Student: The target is a DUF2922 domain-containing protein from Clostridiaceae.

Target sequence: MNQRLELNFVKTDGAGARISLPNPDTSLEAEAVQNAMEAMIATDVFAPGGVALAAAQSARIVTTEITELDFEV

Starting nanobody: QVQLQESGGGLVQAGGSLRLSCAASGIDIGYQVMAWYRQTPGKQRERIAIIFFLNLTDYVDSVKGRFTISRDDAKNTMYLQMNSLIPEDTAVYYCNLLIVTPSYGREFWGRGTQVTVSS

Predicted structure:
């Protein structure tokens, strides 16, 4: 089972930006994620396409399940 | 009473390595944003490495591949492993901790530790 943490932001020009992190901690709480996103905005470390992040929009954990179908080739 | 104390600086030959430590007291560094800055005389202090939750990190181009930021939550200490040092890395290195919530932010700084790289 593969998990990713997707962080969605609004940039200063109003466009959306998504930053994805692999293998999130199993005990990750929503408040900790929100505070981390605020820190990413405040530090201005991430500027996708050269445009700074303005606000945290949402965050989600995406889980992908792959079931291999058994057939001869 | 948050305090940050850098250690591990000193004189090293070009091509050598140093490991800087930043010990924190008065605050648990778990999930906090921390960074290393450096400053040479006559220039502005520059952030060179930053670490977020889930060990998300970023580096300025001049140190990528040579420097590694990390932390040990059990020892409440952040590290900077500095490899393949060059004379241009000579600077005072500062530890930084940033607390940010939706409603406020605060920064804490160490006193700095000198790193001198001789040719």
């Amino acid at each position: 089972m593969n998990q990713r943490l997707e962080l969605n932001f609004v940039k200063t020009d109003g466009a959306g930006a998504r930053i994805s992190l692999p293998n999130p901690d199993t005990s990750l709480e929503a408040e900790a994620v929100q505070n981390a996103m605020e820190a990413m905005i405040a530090t201005d470390v991430f500027a996708p396409g050269g445009v700074a992040l303005a606000a945290a929009q949402s965050a989600r954990i995406v889980t992908t399940e792959i079931t291999e179908l058994d057939f001869e080739v | 009473q948050v305090q940050l104390q850098e250690s591990g600086g000193g004189l090293v030959q070009a091509g050598g390595s140093l490991r800087l430590s930043c010990a924190a007291s008065g605050i648990d560094i778990g999930y906090q944003v921390m960074a290393w800055y450096r400053q040479t005389p006559g220039k502005q202090r520059e952030r060179i490495a930053i670490i977020f939750f889930l060990n998300l990190t970023d580096y300025v181009d001049s140190v990528k591949g040579r420097f590694t930021i990390s932390r040990d939550d059990a020892k409440n200490t952040m590290y900077l492993q500095m490899n393949s040092l060059i004379p241009e890395d000579t600077a005072v290195y500062y530890c930084n901790l940033l607390i940010v919530t939706p409603s406020y932010g605060r920064e804490f700084w160490g006193r700095g530790t000198q790193v001198t790289v001789s040719s």

Tutor: All structures and binding effects here are computed estimates, and none has been tested experimentally.

Student: Numbering each chain sequentially, does the nanobody mutation P102R raise, lower or preserve binding?

Tutor: It is predicted to raise it, so this becomes the baseline. In CDR3, proline and arginine both rest against Q34 and E38 on the target's helix. The partners are unchanged, but a positive charge beside the acidic E38 plausibly helps.

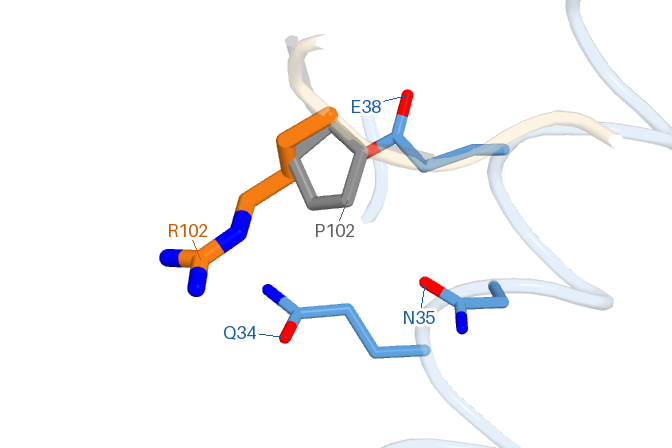
P102R near target Q34, N35 and E38, with the old side chain gray, the new one orange and target residues blue. These views use one predicted model apiece and draw its polar contacts as dashes; some don't hold up in repeat predictions, and the text doesn't count them.

Student: Does Q32D/L56I/S103K bind more or less avidly than the baseline?

Tutor: Less avidly, by prediction, so the baseline stays. Nanobody positions 32 and 103 make no lasting contact before or after. In CDR2, L56 lies against target L21, M40 and F46, while isoleucine misses M40. The nanobody's Y31 also loses a hydrogen bond to target D25. Isoleucine's earlier branching may fit less well, but it is not tested alone.

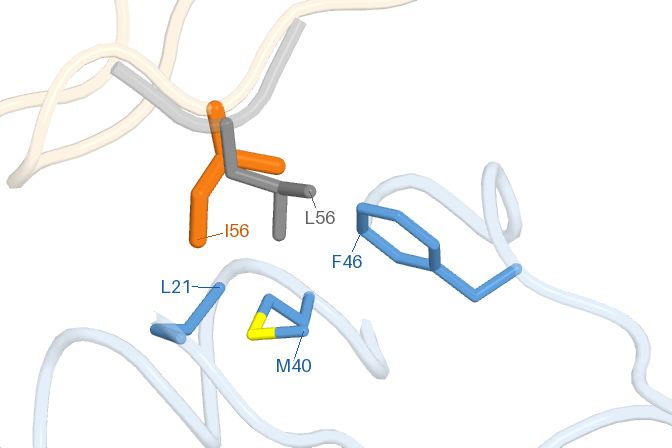
L56I with target L21, M40 and F46.

Student: I only have budget for improvements. Does Y31H/L56W/R102Y qualify?

Tutor: It doesn't; predicted binding drops sharply. No reliable bound arrangement emerges, so the new contacts are unknown. The mutations remove the tyrosine bonded to target D25 and the arginine beside target E38, and put a bulky ring where leucine fitted. Any of these could contribute.

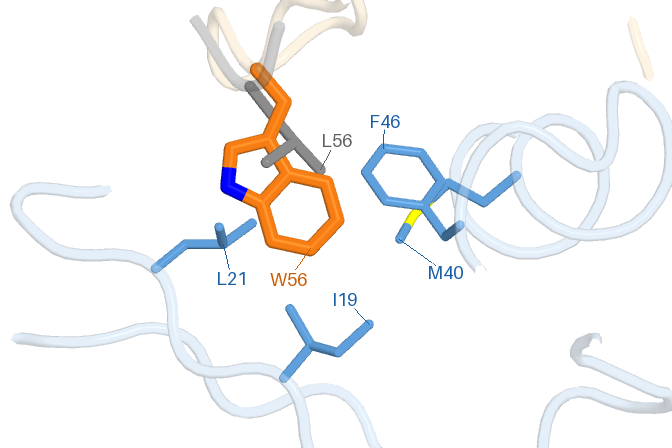
L56W with target I19, L21, M40 and F46.

Student: Would F53Y/L54F/D58N strengthen the grip?

Tutor: Yes, the modelled grip strengthens, and all three carry forward. CDR2 redistributes its work. F53 contacted the target's strand residues L5, L7 and L21. Tyrosine leaves them, lying against target L28, A32 and V33 and hydrogen bonding to the backbone of E29.

At nanobody position 54, leucine reached target L21 and P24, whereas phenylalanine covers L5, L7, L21, A36 and M40. One ring thus seems to fill the greasy space between strands and helix while the other gains a polar anchor. N58 keeps target V45 and adds F46, plausibly because a neutral amide suits that nonpolar loop better than aspartate. The nanobody's Y31 also moves its hydrogen bond from target D25 to E29. The credit belongs to the set.

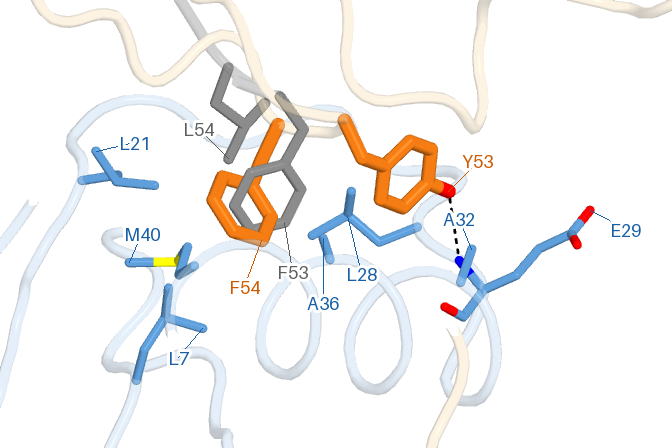
F53Y/L54F with target L7, L21, L28, E29, A32, A36 and M40.

Student: What does G30R/V33N/L98F do to binding?

Tutor: It raises predicted binding and gives a new baseline. In CDR3, L98 only grazed target T43, while phenylalanine settles against A39 and T43. In CDR1, V33N trades target A39 for A36, and position 30 has no stable contact either way. The framework's R47 now leans on target T43, though Y31 loses its hydrogen bond to target E29. Better coverage of the helix by F98 is a reasonable explanation, but it is not isolated.

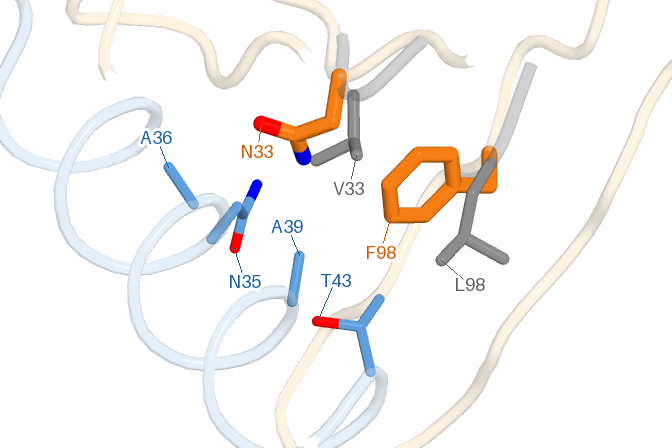
V33N/L98F with target N35, A36, A39 and T43.

Student: Is Y31Q/N55G/T101S a more or less avid binder?

Tutor: About equally avid in the prediction, so the baseline stands. Glutamine exchanges Y31's contact with target E29 and A32 for a hydrogen bond to E29, perhaps an even trade. Nanobody position 55 holds no steady contact, and 101 just skims the target with either side chain.

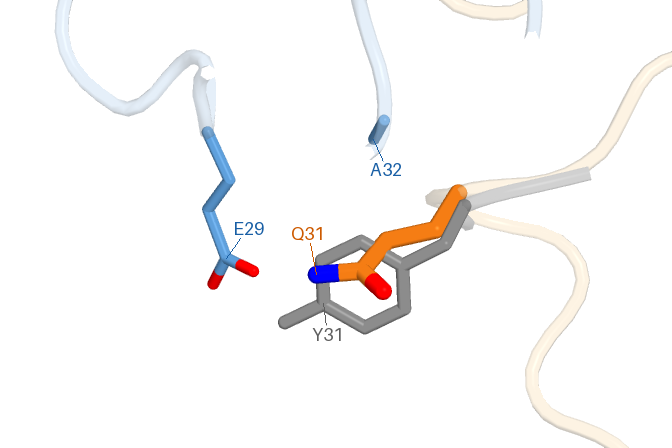
Y31Q with target E29 and A32.

Student: Does Y31Q/I99D/Y104H earn a place in my budget?

Tutor: It doesn't; expected binding falls steeply. Q31 now only brushes target E29, and the nanobody's R102 loses target E38. Positions 99 and 104 in CDR3 have no lasting target contact, old or new. Since Y31Q was tolerated in the previous step, I suspect these two mutations disturb the loop's shape, though the contacts cannot establish that.

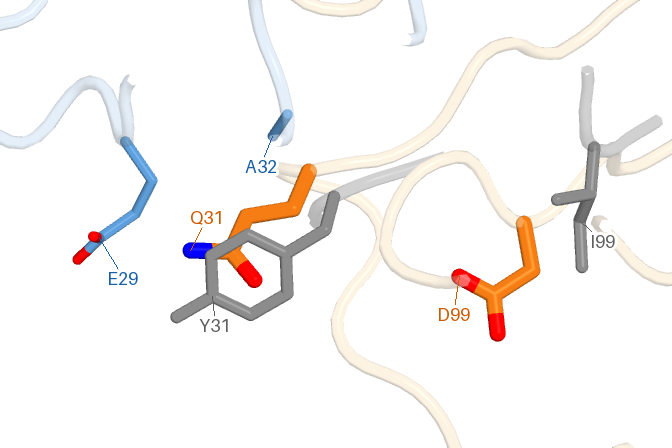
Y31Q/I99D with target E29 and A32.

Student: Would T101S alone tighten the hold?

Tutor: No, computed binding stays roughly where it was, and the mutation is not kept. Both side chains skim target N35 and E38, so threonine's methyl group apparently contributes little. The nanobody's N33 picks up target A39 without evident benefit.

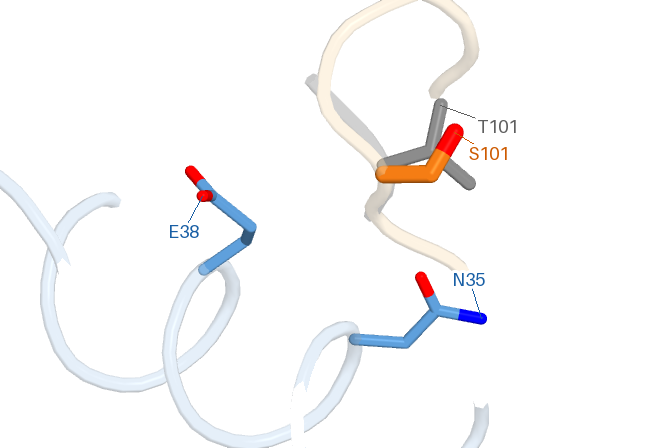
T101S with target N35 and E38.

Student: Does Y53F/N58D/T101R raise, lower or preserve binding?

Tutor: It lowers it greatly in the model. Without the hydroxyl, nanobody position 53 loses its bond to the target's E29 backbone, along with contact to target V33. D58 keeps target V45 but loses F46. R101 only grazes target E31 and E38, while R102 loses E38, so the extra arginine brings no firm charge pairing. A new backbone hydrogen bond from the nanobody's V100 to target N35 is evidently not enough.

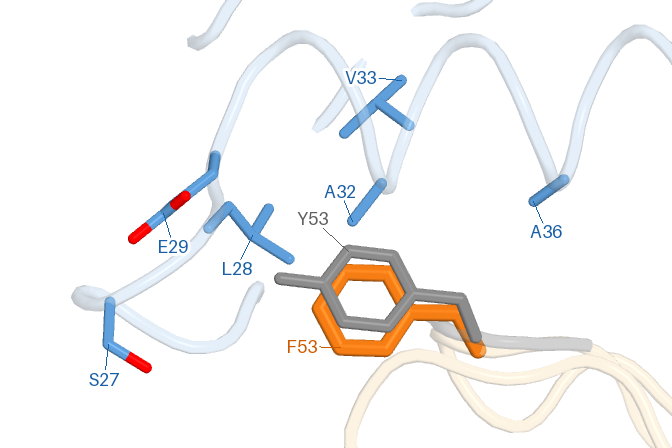
Y53F with target S27, L28, E29, A32, V33 and A36.

Student: How avidly does T57I bind compared with the baseline?

Tutor: About equally, by prediction, so we keep threonine. Either side chain at this CDR2 position only brushes target F46. Added hydrophobicity probably has too little surface to work against.

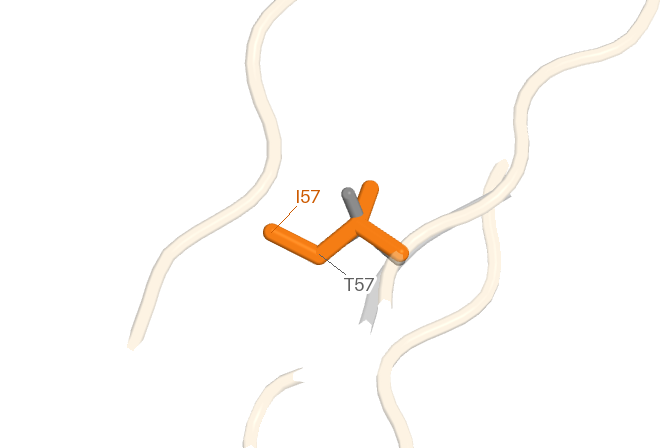
T57I, with no target residue close enough to be drawn.

Student: Does R30L/N33F/L56F qualify as an improvement?

Tutor: It doesn't; predicted binding is much weaker, and the model finds no trustworthy complex. In the baseline, N33 sits against target A36, and L56 against target L21, M40 and F46. Rings might crowd either site. This is another loss involving an aromatic residue at 56, though again with other mutations present.

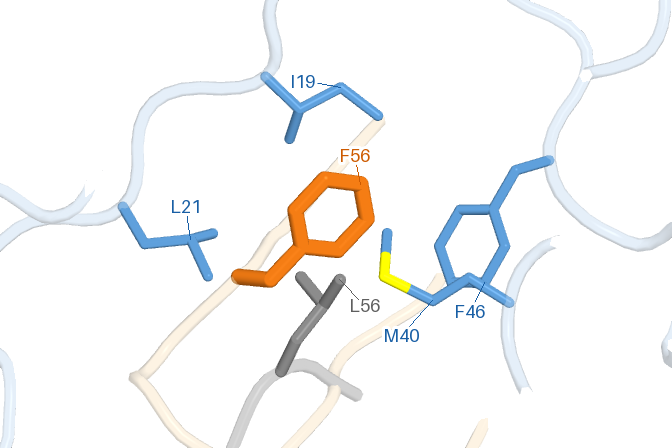
L56F with target I19, L21, M40 and F46.

Student: Would Y53F/L56I/G105A strengthen the grip?

Tutor: No, the modelled grip weakens greatly. F53 keeps the nonpolar contacts and adds target A36, but cannot bond to the E29 backbone. I56 retains all of leucine's partners this time, and nanobody position 105 has no steady contact. Elsewhere, Y31, N33 and R47 lose their holds on target E29, A36 and T43, respectively. Both steps containing Y53F fare badly, suggesting that the hydroxyl matters, although replacing glycine could also strain CDR3.

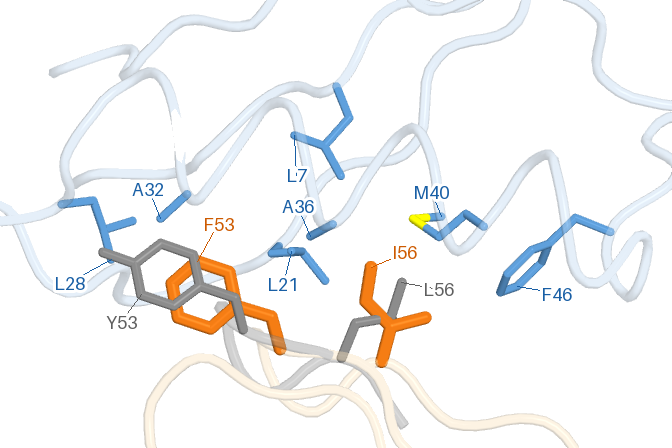
Y53F/L56I with target L7, L21, L28, A32, A36, M40 and F46.

Student: Which way does F54L/T57I/N58H move binding?

Tutor: It lowers predicted binding. L54 keeps target L5 and L21 but gives up L7, V33, A36 and M40, so it no longer bridges strands and helix. H58 retains target V45 and loses F46, and I57 has no stable contact. Because T57I alone was neutral, the mutations at 54 and 58 are the likelier causes.

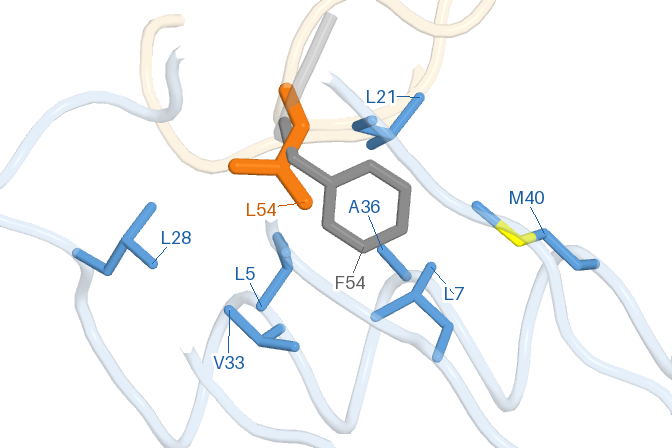
F54L with target L5, L7, L21, L28, V33, A36 and M40.

Student: Is Y31F/I50D/L56G more or less avid than the baseline?

Tutor: Far less avid, as computed. Glycine has no side chain to replace L56's contacts and only grazes target L21. In CDR2, I50 rested on target T43, whereas aspartate merely skims V45, bringing charge to a nonpolar area. F31 keeps target E29 but loses A32, and the nanobody's F52 and F54 also shed contacts. Erosion of the hydrophobic core is the likely cost.

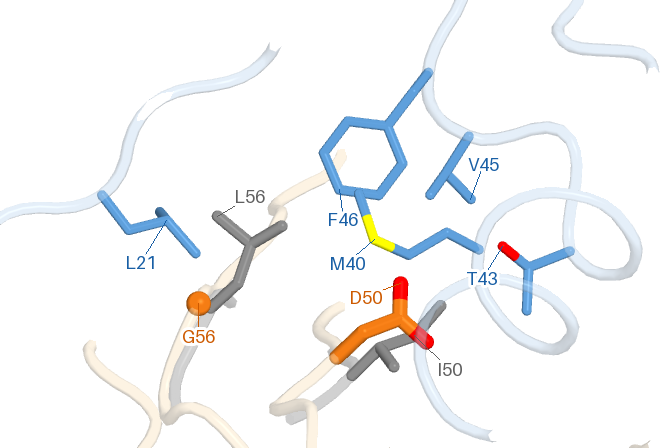
L56G/I50D with target L21, M40, T43, V45 and F46.

Student: Is N33S/F52Y/F54Y worth my budget?

Tutor: It isn't; expected binding falls sharply, with no dependable bound structure to inspect. In the baseline, F52 lies against target A39, M40, V45 and F46, and F54 is also surrounded by nonpolar side chains. Burying hydroxyls without partners could be costly, unlike at position 53, where a backbone partner is available. N33S may contribute too.

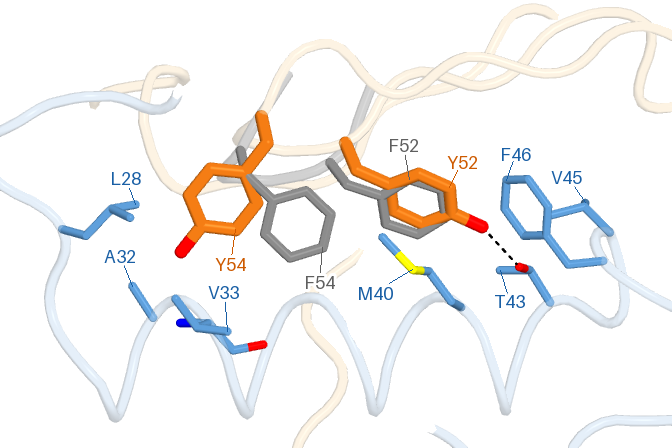
F54Y/F52Y with target L28, A32, V33, M40, T43, V45 and F46.

Student: Would R30Y/N58M/V100I give a firmer grip?

Tutor: No, predicted binding stays about level, and the baseline remains. Y30 gains hydrogen bonds to target D25 and S27, M58 keeps target V45 and F46, and I100 adds target A42 to E38 and A39. Meanwhile the nanobody's Y31 loses target A32 and F52 loses target V45, so gains and losses may cancel.

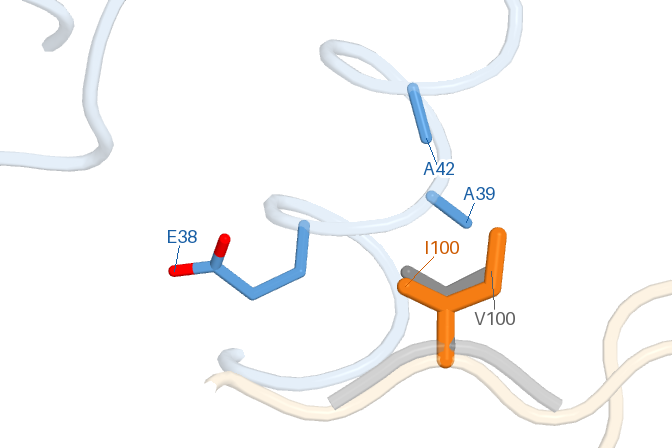
V100I with target E38, A39 and A42.

Student: Which design comes out best overall?

Tutor: The one carrying P102R, F53Y/L54F/D58N and G30R/V33N/L98F. It is predicted to bind far better than the start, with a confidently modelled interface.

Its sequence: QVQLQESGGGLVQAGGSLRLSCAASGIDIRYQNMAWYRQTPGKQRERIAIIFYFNLTNYVDSVKGRFTISRDDAKNTMYLQMNSLIPEDTAVYYCNLFIVTRSYGREFWGRGTQVTVSS

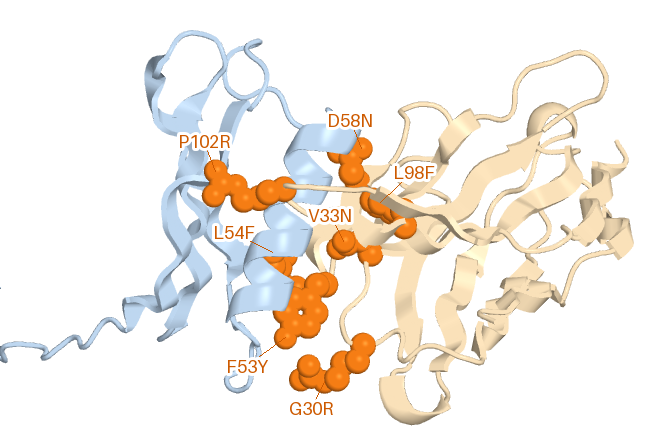
The whole final complex, with the target pale blue, the nanobody pale orange and side chains that differ from the start as orange spheres.

Student: What does this target want from a binder?

Tutor: The predictions favor a hydrophobic CDR2 core spanning the target's strands, helix and V45/F46 loop. That means phenylalanine at 52 and 54 and leucine at 56, with I50 alongside. Tyrosine at 53 adds a hydrogen bond to the target's E29 backbone. Position 58 seems to suit a neutral side chain that reaches target F46, as asparagine and methionine do.

Along the target's helix, they favor the nanobody's N33 at A36, F98 over A39 and T43, a branched nonpolar residue at 100, and R102 beside E38. Conservative changes at 101, or isoleucine at 57, make little difference.

They disfavor designs that replace L56, shrink F54, add hydroxyls at 52 and 54, remove the hydroxyl at 53, or put aspartate at 50, 58 or 99. Most of these preferences come from grouped mutations, so each position's share remains an inference.